Scientist: How does a binder grip a site that sets a greasy helix face beside charged side chains and the exposed backbone of a strand?

Colleague: It has to cover the nonpolar surface while giving the polar groups hydrogen-bond partners in place of water. That is the problem for a nanobody against archaeal TusB, a sulfurtransferase complex subunit. Every structure and change in binding here is computed, and none is measured.

Scientist: The target sequence is: MSTLFVIGRPLETETVLATMEGLVAKGEEVHVIFVQGGVVNAADEKLMRRMSFASSLSCLDADAEVIDGVKRVDYLGWVRLIEECEKMVSWT

The starting nanobody is: EVQLAESGGGLVEPGGSLRLSCAASGRTSSIYYMGWGRQAPGKQRELVATIMGEVLTVYVDSVKGRFTISRDNAKNTVYLQMNSLKPEDTAVYYCNAYDEVEEGIYERSWGQGTQVTVSS

The two are predicted to dock like this:
Amino acid sequence: MSTLFVIGRPLETETVLATMEGLVAKGEEVHVIFVQGGVVNAADEKLMRRMSFASSLSCLDADAEVIDGVKRVDYLGWVRLIEECEKMVSWT
Amino acid sequence: EVQLAESGGGLVEPGGSLRLSCAASGRTSSIYYMGWGRQAPGKQRELVATIMGEVLTVYVDSVKGRFTISRDNAKNTVYLQMNSLKPEDTAVYYCNAYDEVEEGIYERSWGQGTQVTVSS
């Protein structure tokens, strides 16, 4: 089972992170893409280290400053992530 | 739950055209994402084209300028117009869609596939 989390706002609570970790603990893959207002998360070094459990971390913004380990993607990259996953969760 | 049915496949000569259809039925009120993939014999399934919402379309490079994806919301149907077909386009073409099953949670459904064969 693979789930894509689409994060459109700053991550300020543990709730969604705990959900992601719960899926990983069950042996599922978690992929994360930051979009819109959520792109700020990709520049937060502490948060990105906190999210190292994810199979991938991506940012939908070609010009964003991102921490090492976060991949900048365009719309084709987003669609490829969508196609790789079986489930999608929107946090916007 | 959404069910998807592809149609429009067939045998065509190189340079020819086909139009694939994918009709969605069941609980279709919140289909966000519809798209086409294809799988050639001995290869992995690959992305072909996607439409998100009404207007955001994405194509892989190998089909750009030749294929056009479109959507008729009144019929809950997505189309793939395939022009200038080449032998390397030969594959089973699969429709897929994401449907909102709970607030903010989407699950993917696949169709059964329709065969496209491009050969002399």

Where do they meet?

Colleague: Numbering runs sequentially along each chain, with no antibody scheme. The binder's Tyr33 in CDR1, framework Leu47, and Thr50, Met52, Leu56 and Val58 in CDR2 cover the target helix from Tyr75 to Glu83. In CDR3, Tyr98 and Arg108 hydrogen-bond to the backbone where that helix ends, while Gly104 and Tyr106 pair backbone to backbone with target Ser90 and Met88. The binder's Tyr32 also rests on Met88.

Scientist: What does Met52Trp/Arg108Tyr do?

Colleague: It scores far below the start. Met52 lies against target Trp78, and Arg108 supplies backbone hydrogen bonds and a salt bridge to target Glu83. With aromatics at both positions, no reliable binding mode emerges, and neither mutation can be blamed alone.

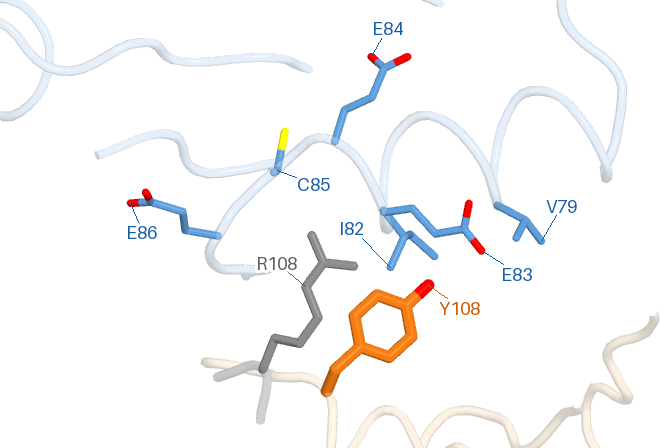
Arg108Tyr beside target Glu83, Cys85 and Glu86, with the old side chain gray, the new one orange and target residues blue. These views use one predicted model apiece and draw its polar contacts as dashes; only those that persist from model to model count as bonds in the text.

Scientist: And Leu56Tyr/Tyr98His/Ile105Glu/Arg108Trp?

Colleague: This candidate underperforms badly in silico. It replaces both side chains that hydrogen-bond to the backbone at the helix end, plus those touching target Tyr75 and Lys87. Disrupting that polar network is a plausible cause, but the complex is too uncertain to show new contacts.

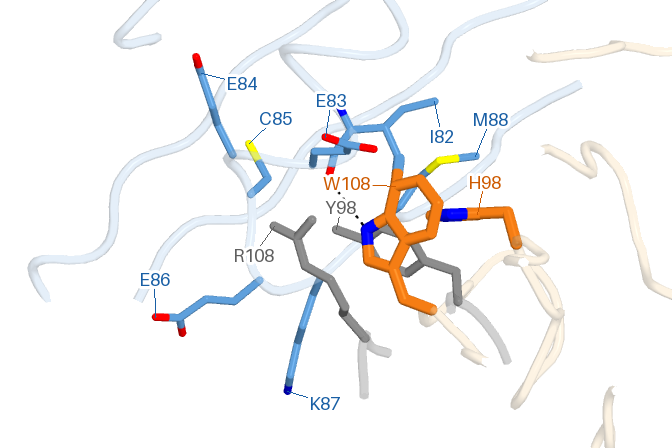
Arg108Trp and Tyr98His with the target stretch from Ile82 to Met88.

Scientist: How about Tyr98Leu/Arg108Lys?

Colleague: The pair is predicted to be neutral, so the start remains the working design. Leu98 keeps contact with target Ile82 and Met88 but loses tyrosine's hydrogen bonds. Lys108 still bonds to the backbone of target Ile82, Glu83 and Cys85, without the salt bridge. A positive donor probably suits the free carbonyls at a helix end.

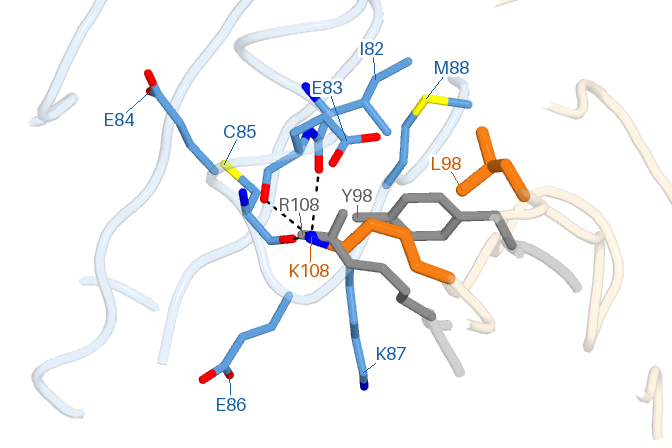
Arg108Lys and Tyr98Leu near target Ile82, Glu83, Cys85 and Met88.

Scientist: What happens with Tyr33His/Arg108Ser?

Colleague: It comes out far behind in the prediction, with no dependable placement. Tyr33 normally touches target Ile82 and hydrogen-bonds to Glu83. Serine is probably too short to replace arginine's side-chain bonds, though the histidine may also contribute.

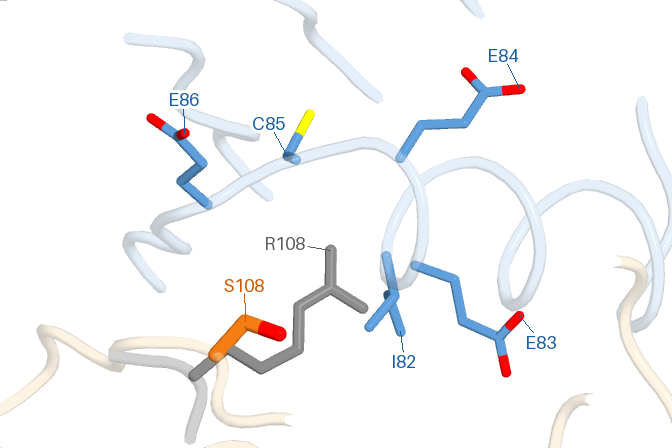
Arg108Ser with target residues Ile82 through Glu86.

Scientist: And Tyr32Phe alone, in CDR1?

Colleague: It scores level with the start and is not kept. Either ring lies on target Met88, suggesting that the hydroxyl adds little.

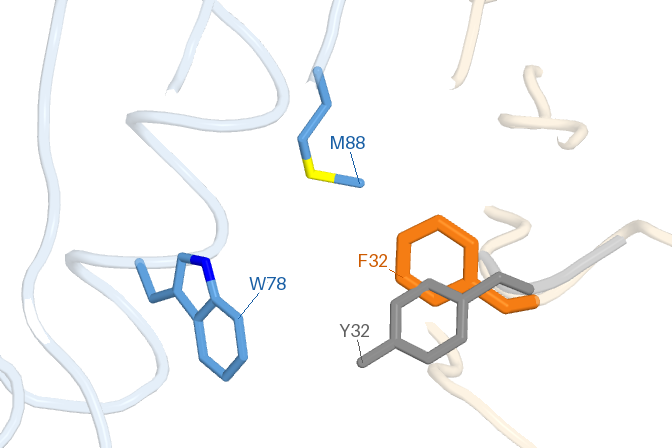
Tyr32Phe beside target Trp78 and Met88.

Scientist: What about Tyr98Phe/Arg108Trp?

Colleague: That is predicted to be deleterious. Phe98 retains most of the packing but lacks the hydroxyl that bonds to target Ile82 and Cys85. Trp108 keeps a bond to the Cys85 backbone but loses the Glu83 salt bridge. Aromatic surface apparently fails to repay those polar losses.

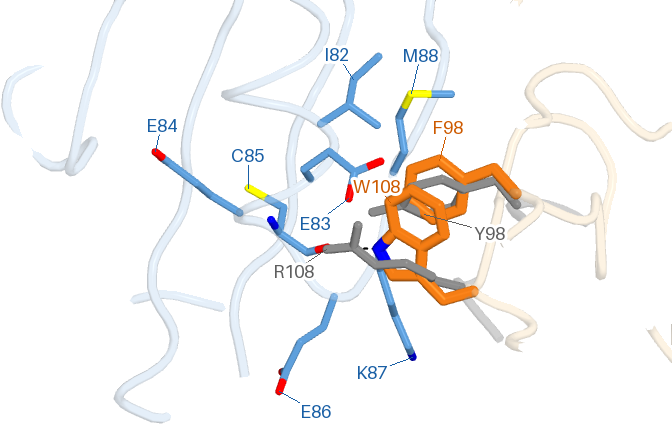
Tyr98Phe and Arg108Trp near target Ile82, Glu83 and Cys85.

Scientist: How does Tyr32Glu/Tyr33Gly/Tyr59Val/Tyr98Leu fare?

Colleague: It scores below the start. Binder positions 32, 33 and 59 make no lasting contact, and Leu98 only grazes target Ile82 and Met88. The nanobody shifts, taking its Met52 off target Trp78 and bringing its Lys64 near the like charge of target Arg80. Removing so many rings probably leaves it poorly seated.

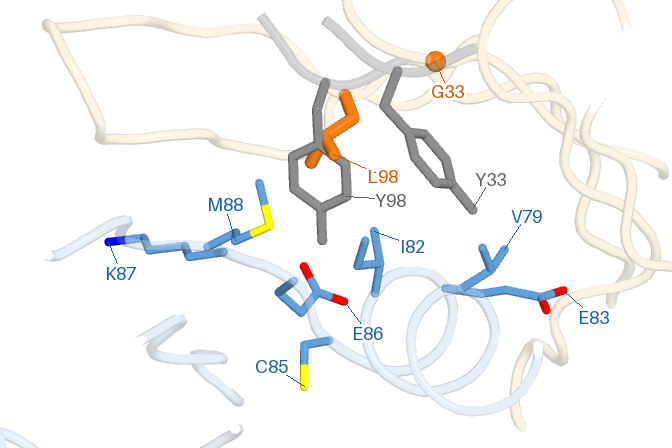
Tyr98Leu and Tyr33Gly with target Val79, Ile82, Glu83 and Met88.

Scientist: And Tyr32Phe/Glu107Tyr?

Colleague: The prediction is essentially unchanged. Tyr107 in CDR3 leans on target Lys87, which the glutamate only brushes, but Phe32 loses steady contact with target Met88. The two effects may cancel, and neither mutation is kept.

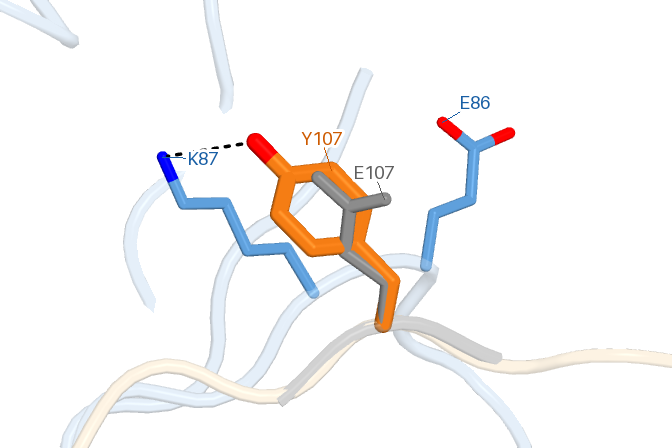
Glu107Tyr beside target Glu86 and Lys87.

Scientist: What of Tyr33Phe/Met52Ile/Tyr98Leu/Tyr106Met?

Colleague: It underperforms the start in silico. Phe33 reaches target Trp78, Ile82 and Met88, Ile52 stays on Trp78, and Met106 preserves the backbone pairing. However, the hydrogen bonds from binder positions 33 and 98 vanish, as do some from Arg108, which may outweigh the packing.

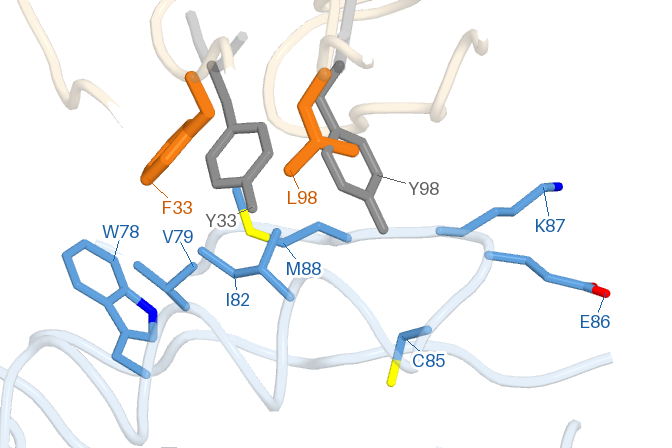
Tyr98Leu and Tyr33Phe near target Trp78, Ile82 and Met88.

Scientist: What does Leu56Val/Gly104Ile give?

Colleague: It comes out behind in the prediction. Val56 still meets target Tyr75, while Ile104 keeps the bond to target Ser90 and adds contact with Val89 and Trp91. The binder's Tyr33 and Tyr98 lose some packing, but the contacts do not clearly explain the result.

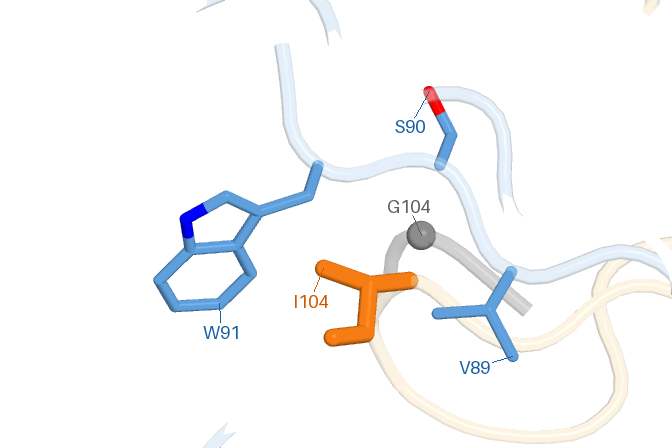
Gly104Ile with target Val89, Ser90 and Trp91.

Scientist: And Tyr33Thr/Met52Leu?

Colleague: This candidate scores above the start and becomes the working design. Leu52 covers target Val79 as well as the Trp78 that methionine touches. Thr33 gives up the hydrogen bond to target Glu83 and only skims Ile82. Branched leucine may fit the helix face better, although the two mutations are not separated.

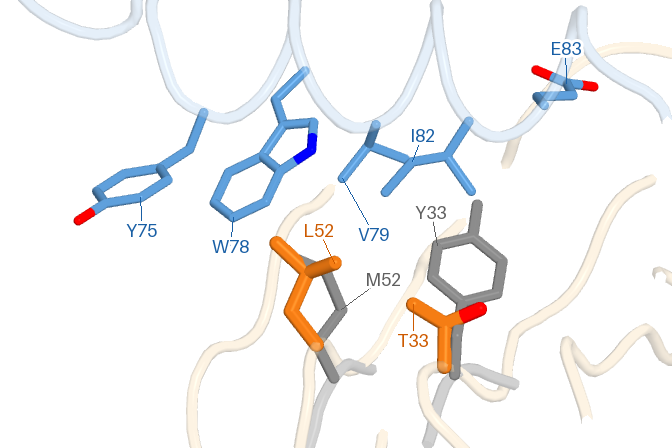
Met52Leu and Tyr33Thr near target Trp78, Val79, Ile82 and Glu83.

Scientist: On that background, what does Tyr32Lys/Leu52Arg/Leu56Phe/Tyr98Leu do?

Colleague: It is predicted to be strongly deleterious, and no trustworthy complex forms. Positive charges replace side chains lying on target Met88, Trp78 and Val79. Burying charge against such nonpolar surface is costly, which is a likely but unisolated cause.

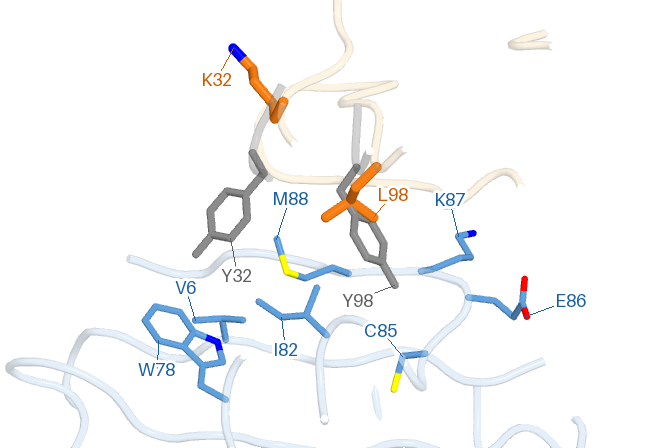
Tyr98Leu and Tyr32Lys with target Val6, Trp78, Ile82 and Met88.

Scientist: How about Tyr98Arg alone?

Colleague: It scores about even with the working design and is not adopted. Arginine keeps the bonds to the backbone of target Ile82 and Cys85 and adds Glu86, but stops packing against Glu86, Lys87 and Met88. This looks like an even trade of surface for hydrogen bonding.

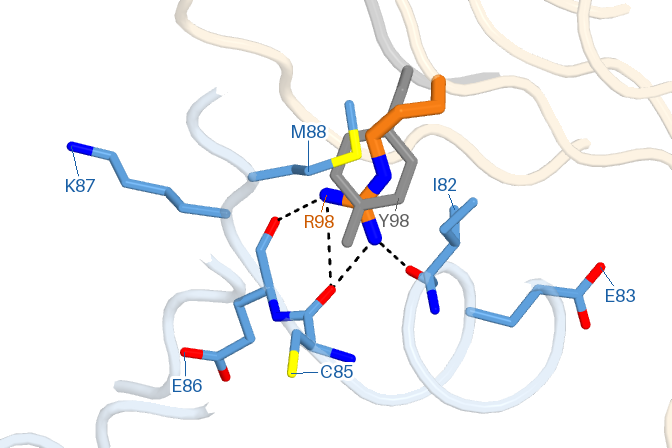
Tyr98Arg beside target Ile82, Cys85, Glu86 and Met88.

Scientist: And Leu56Ile?

Colleague: That is predicted to be neutral, so leucine stays. Both isomers rest against target Tyr75, and small gains and losses elsewhere seem to balance.

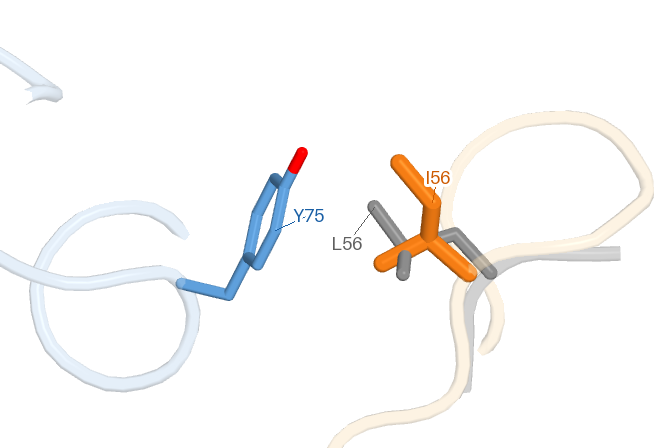
Leu56Ile beside target Tyr75.

Scientist: What happens with Tyr32Phe/Leu56Ile/Glu107Phe/Arg108Ser?

Colleague: It scores below the working design. Phe32 adds target Trp78, while Ile56 and Phe107 stay on Tyr75 and Lys87. Ser108 retains only the main-chain bond to target Glu86, and the binder's Tyr98 loses much of its packing. Since the first two mutations are neutral singly, suspicion falls on the CDR3 pair, especially the lost arginine.

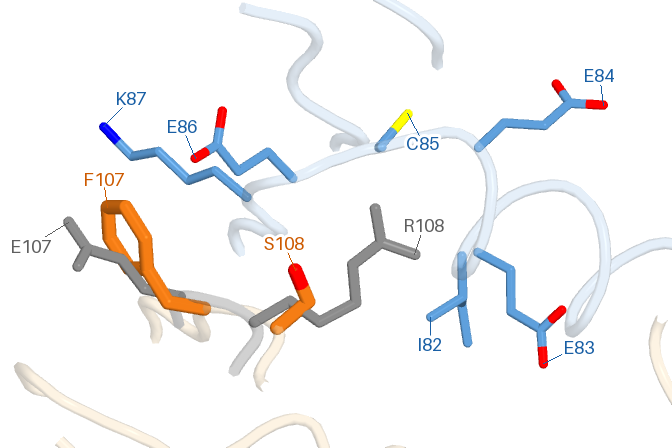
Arg108Ser and Glu107Phe near target Glu83, Cys85, Glu86 and Lys87.

Scientist: What about Thr33Leu?

Colleague: It comes out far behind in the prediction. Leucine makes fuller contact with target Ile82 than threonine does, but the binder's Leu52 leaves target Val79 and its Tyr98 leaves Glu86. Its shape may disturb neighbouring packing. Bulk alone is no explanation, since the start accommodates tyrosine, and the contacts hardly account for so large a drop.

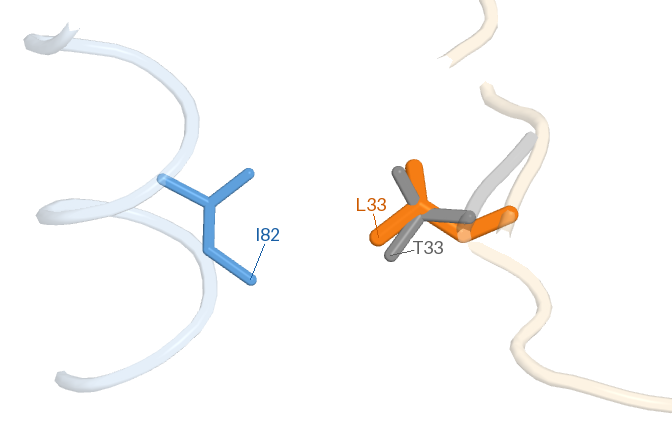
Thr33Leu beside target Ile82.

Scientist: And Tyr32Phe/Gly53Leu/Leu56Ile/Tyr98Arg?

Colleague: It outperforms the working design in silico, and all four mutations carry forward. Leu53 in CDR2 reaches target Trp78, where glycine has no stable contact, and Phe32 spreads from target Met88 to Trp78 and Ile82. Ile56 stays on Tyr75, and Arg98 again trades packing for backbone bonding. The other three being neutral singly, Leu53 is the likeliest contributor, but they may act together.

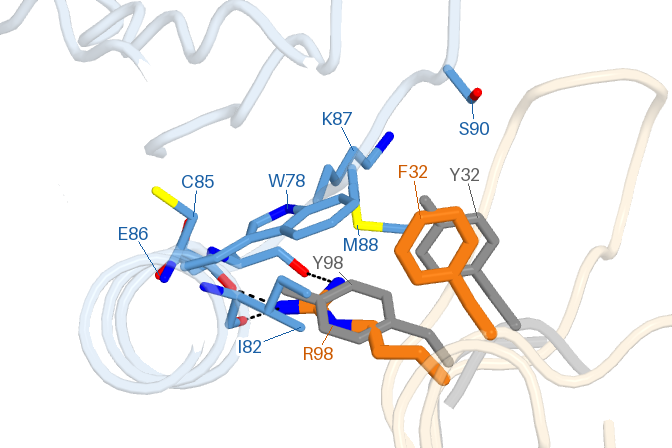
Tyr98Arg and Tyr32Phe with target Trp78, Ile82, Cys85 and Met88.

Scientist: From there, what does Arg98Trp do?

Colleague: It is predicted to be beneficial and joins the working design. Tryptophan gives up arginine's backbone bonds but lies across target Ile82, Glu86, Lys87 and Met88 and hydrogen-bonds to Glu83. The binder's Arg108 also gains a salt bridge to Glu83, and its Phe32 reaches target Val6. A broad ring carrying a donor seems well suited to this mixed surface.

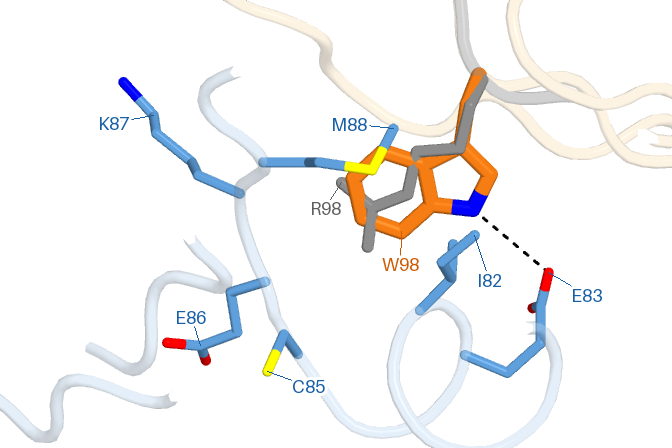
Arg98Trp near target Ile82, Glu83, Glu86, Lys87 and Met88.

Scientist: How does Tyr59Glu/Gly104Thr/Ile105Trp/Tyr106Asn fare?

Colleague: It scores far below the working design. Thr104 and Asn106 keep the strand pairing and add contacts, and Trp105 reaches target Thr3, Lys87 and Val89 where isoleucine makes only glancing contact. Glu59 loses a faint touch on target Leu76, and the binder's Phe32, Leu52 and Trp98 lose target Ile82, Tyr75 and Glu86 respectively. The remodelled loop may unsettle the helix packing, but the size of the loss is unexplained.

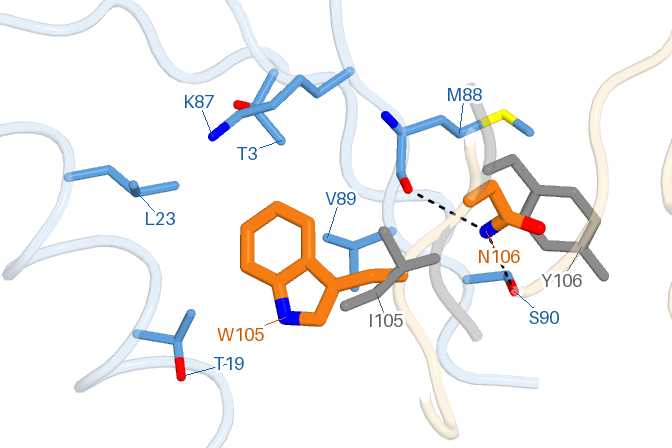
Tyr106Asn and Ile105Trp with target Thr3 and Lys87 through Ser90.

Scientist: Which design stands best overall?

Colleague: The one carrying Tyr32Phe/Tyr33Thr/Met52Leu/Gly53Leu/Leu56Ile/Tyr98Trp. It comes out far ahead of the start in the prediction, with a confidently modelled interface.

Its sequence is: EVQLAESGGGLVEPGGSLRLSCAASGRTSSIFTMGWGRQAPGKQRELVATILLEVITVYVDSVKGRFTISRDNAKNTVYLQMNSLKPEDTAVYYCNAWDEVEEGIYERSWGQGTQVTVSS

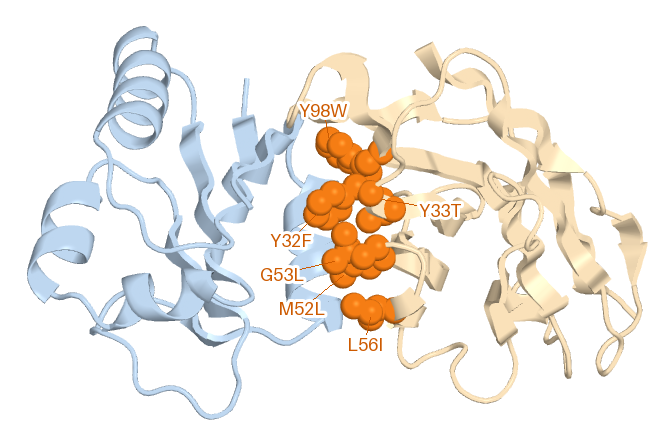
The whole final complex, with the target pale blue, the binder pale orange and side chains that differ from the start as orange spheres.

Scientist: So what does this target want from a binder?

Colleague: The predictions favor nonpolar cover for the target's Tyr75, Leu76, Trp78 and Val79, supplied by the binder's Leu52, Leu53, Ile56 and Val58 with Leu47 and Thr50. They favor aromatics over target Ile82 and Met88: phenylalanine at binder position 32 and tryptophan at 98, which also donates a hydrogen bond. At the helix end they favor a long, positive donor at 108, arginine or perhaps lysine, while the backbone of binder residues 104 and 106 pairs with the target strand.

They disfavor leucine in place of threonine at 33. On less direct evidence, from combined mutations, they also disfavor charges at 32 or 52, aromatics or serine at 108, and larger residues in place of Gly104. Added contacts tend to be favored only when the helix stays covered and the polar groups at its end keep their partners.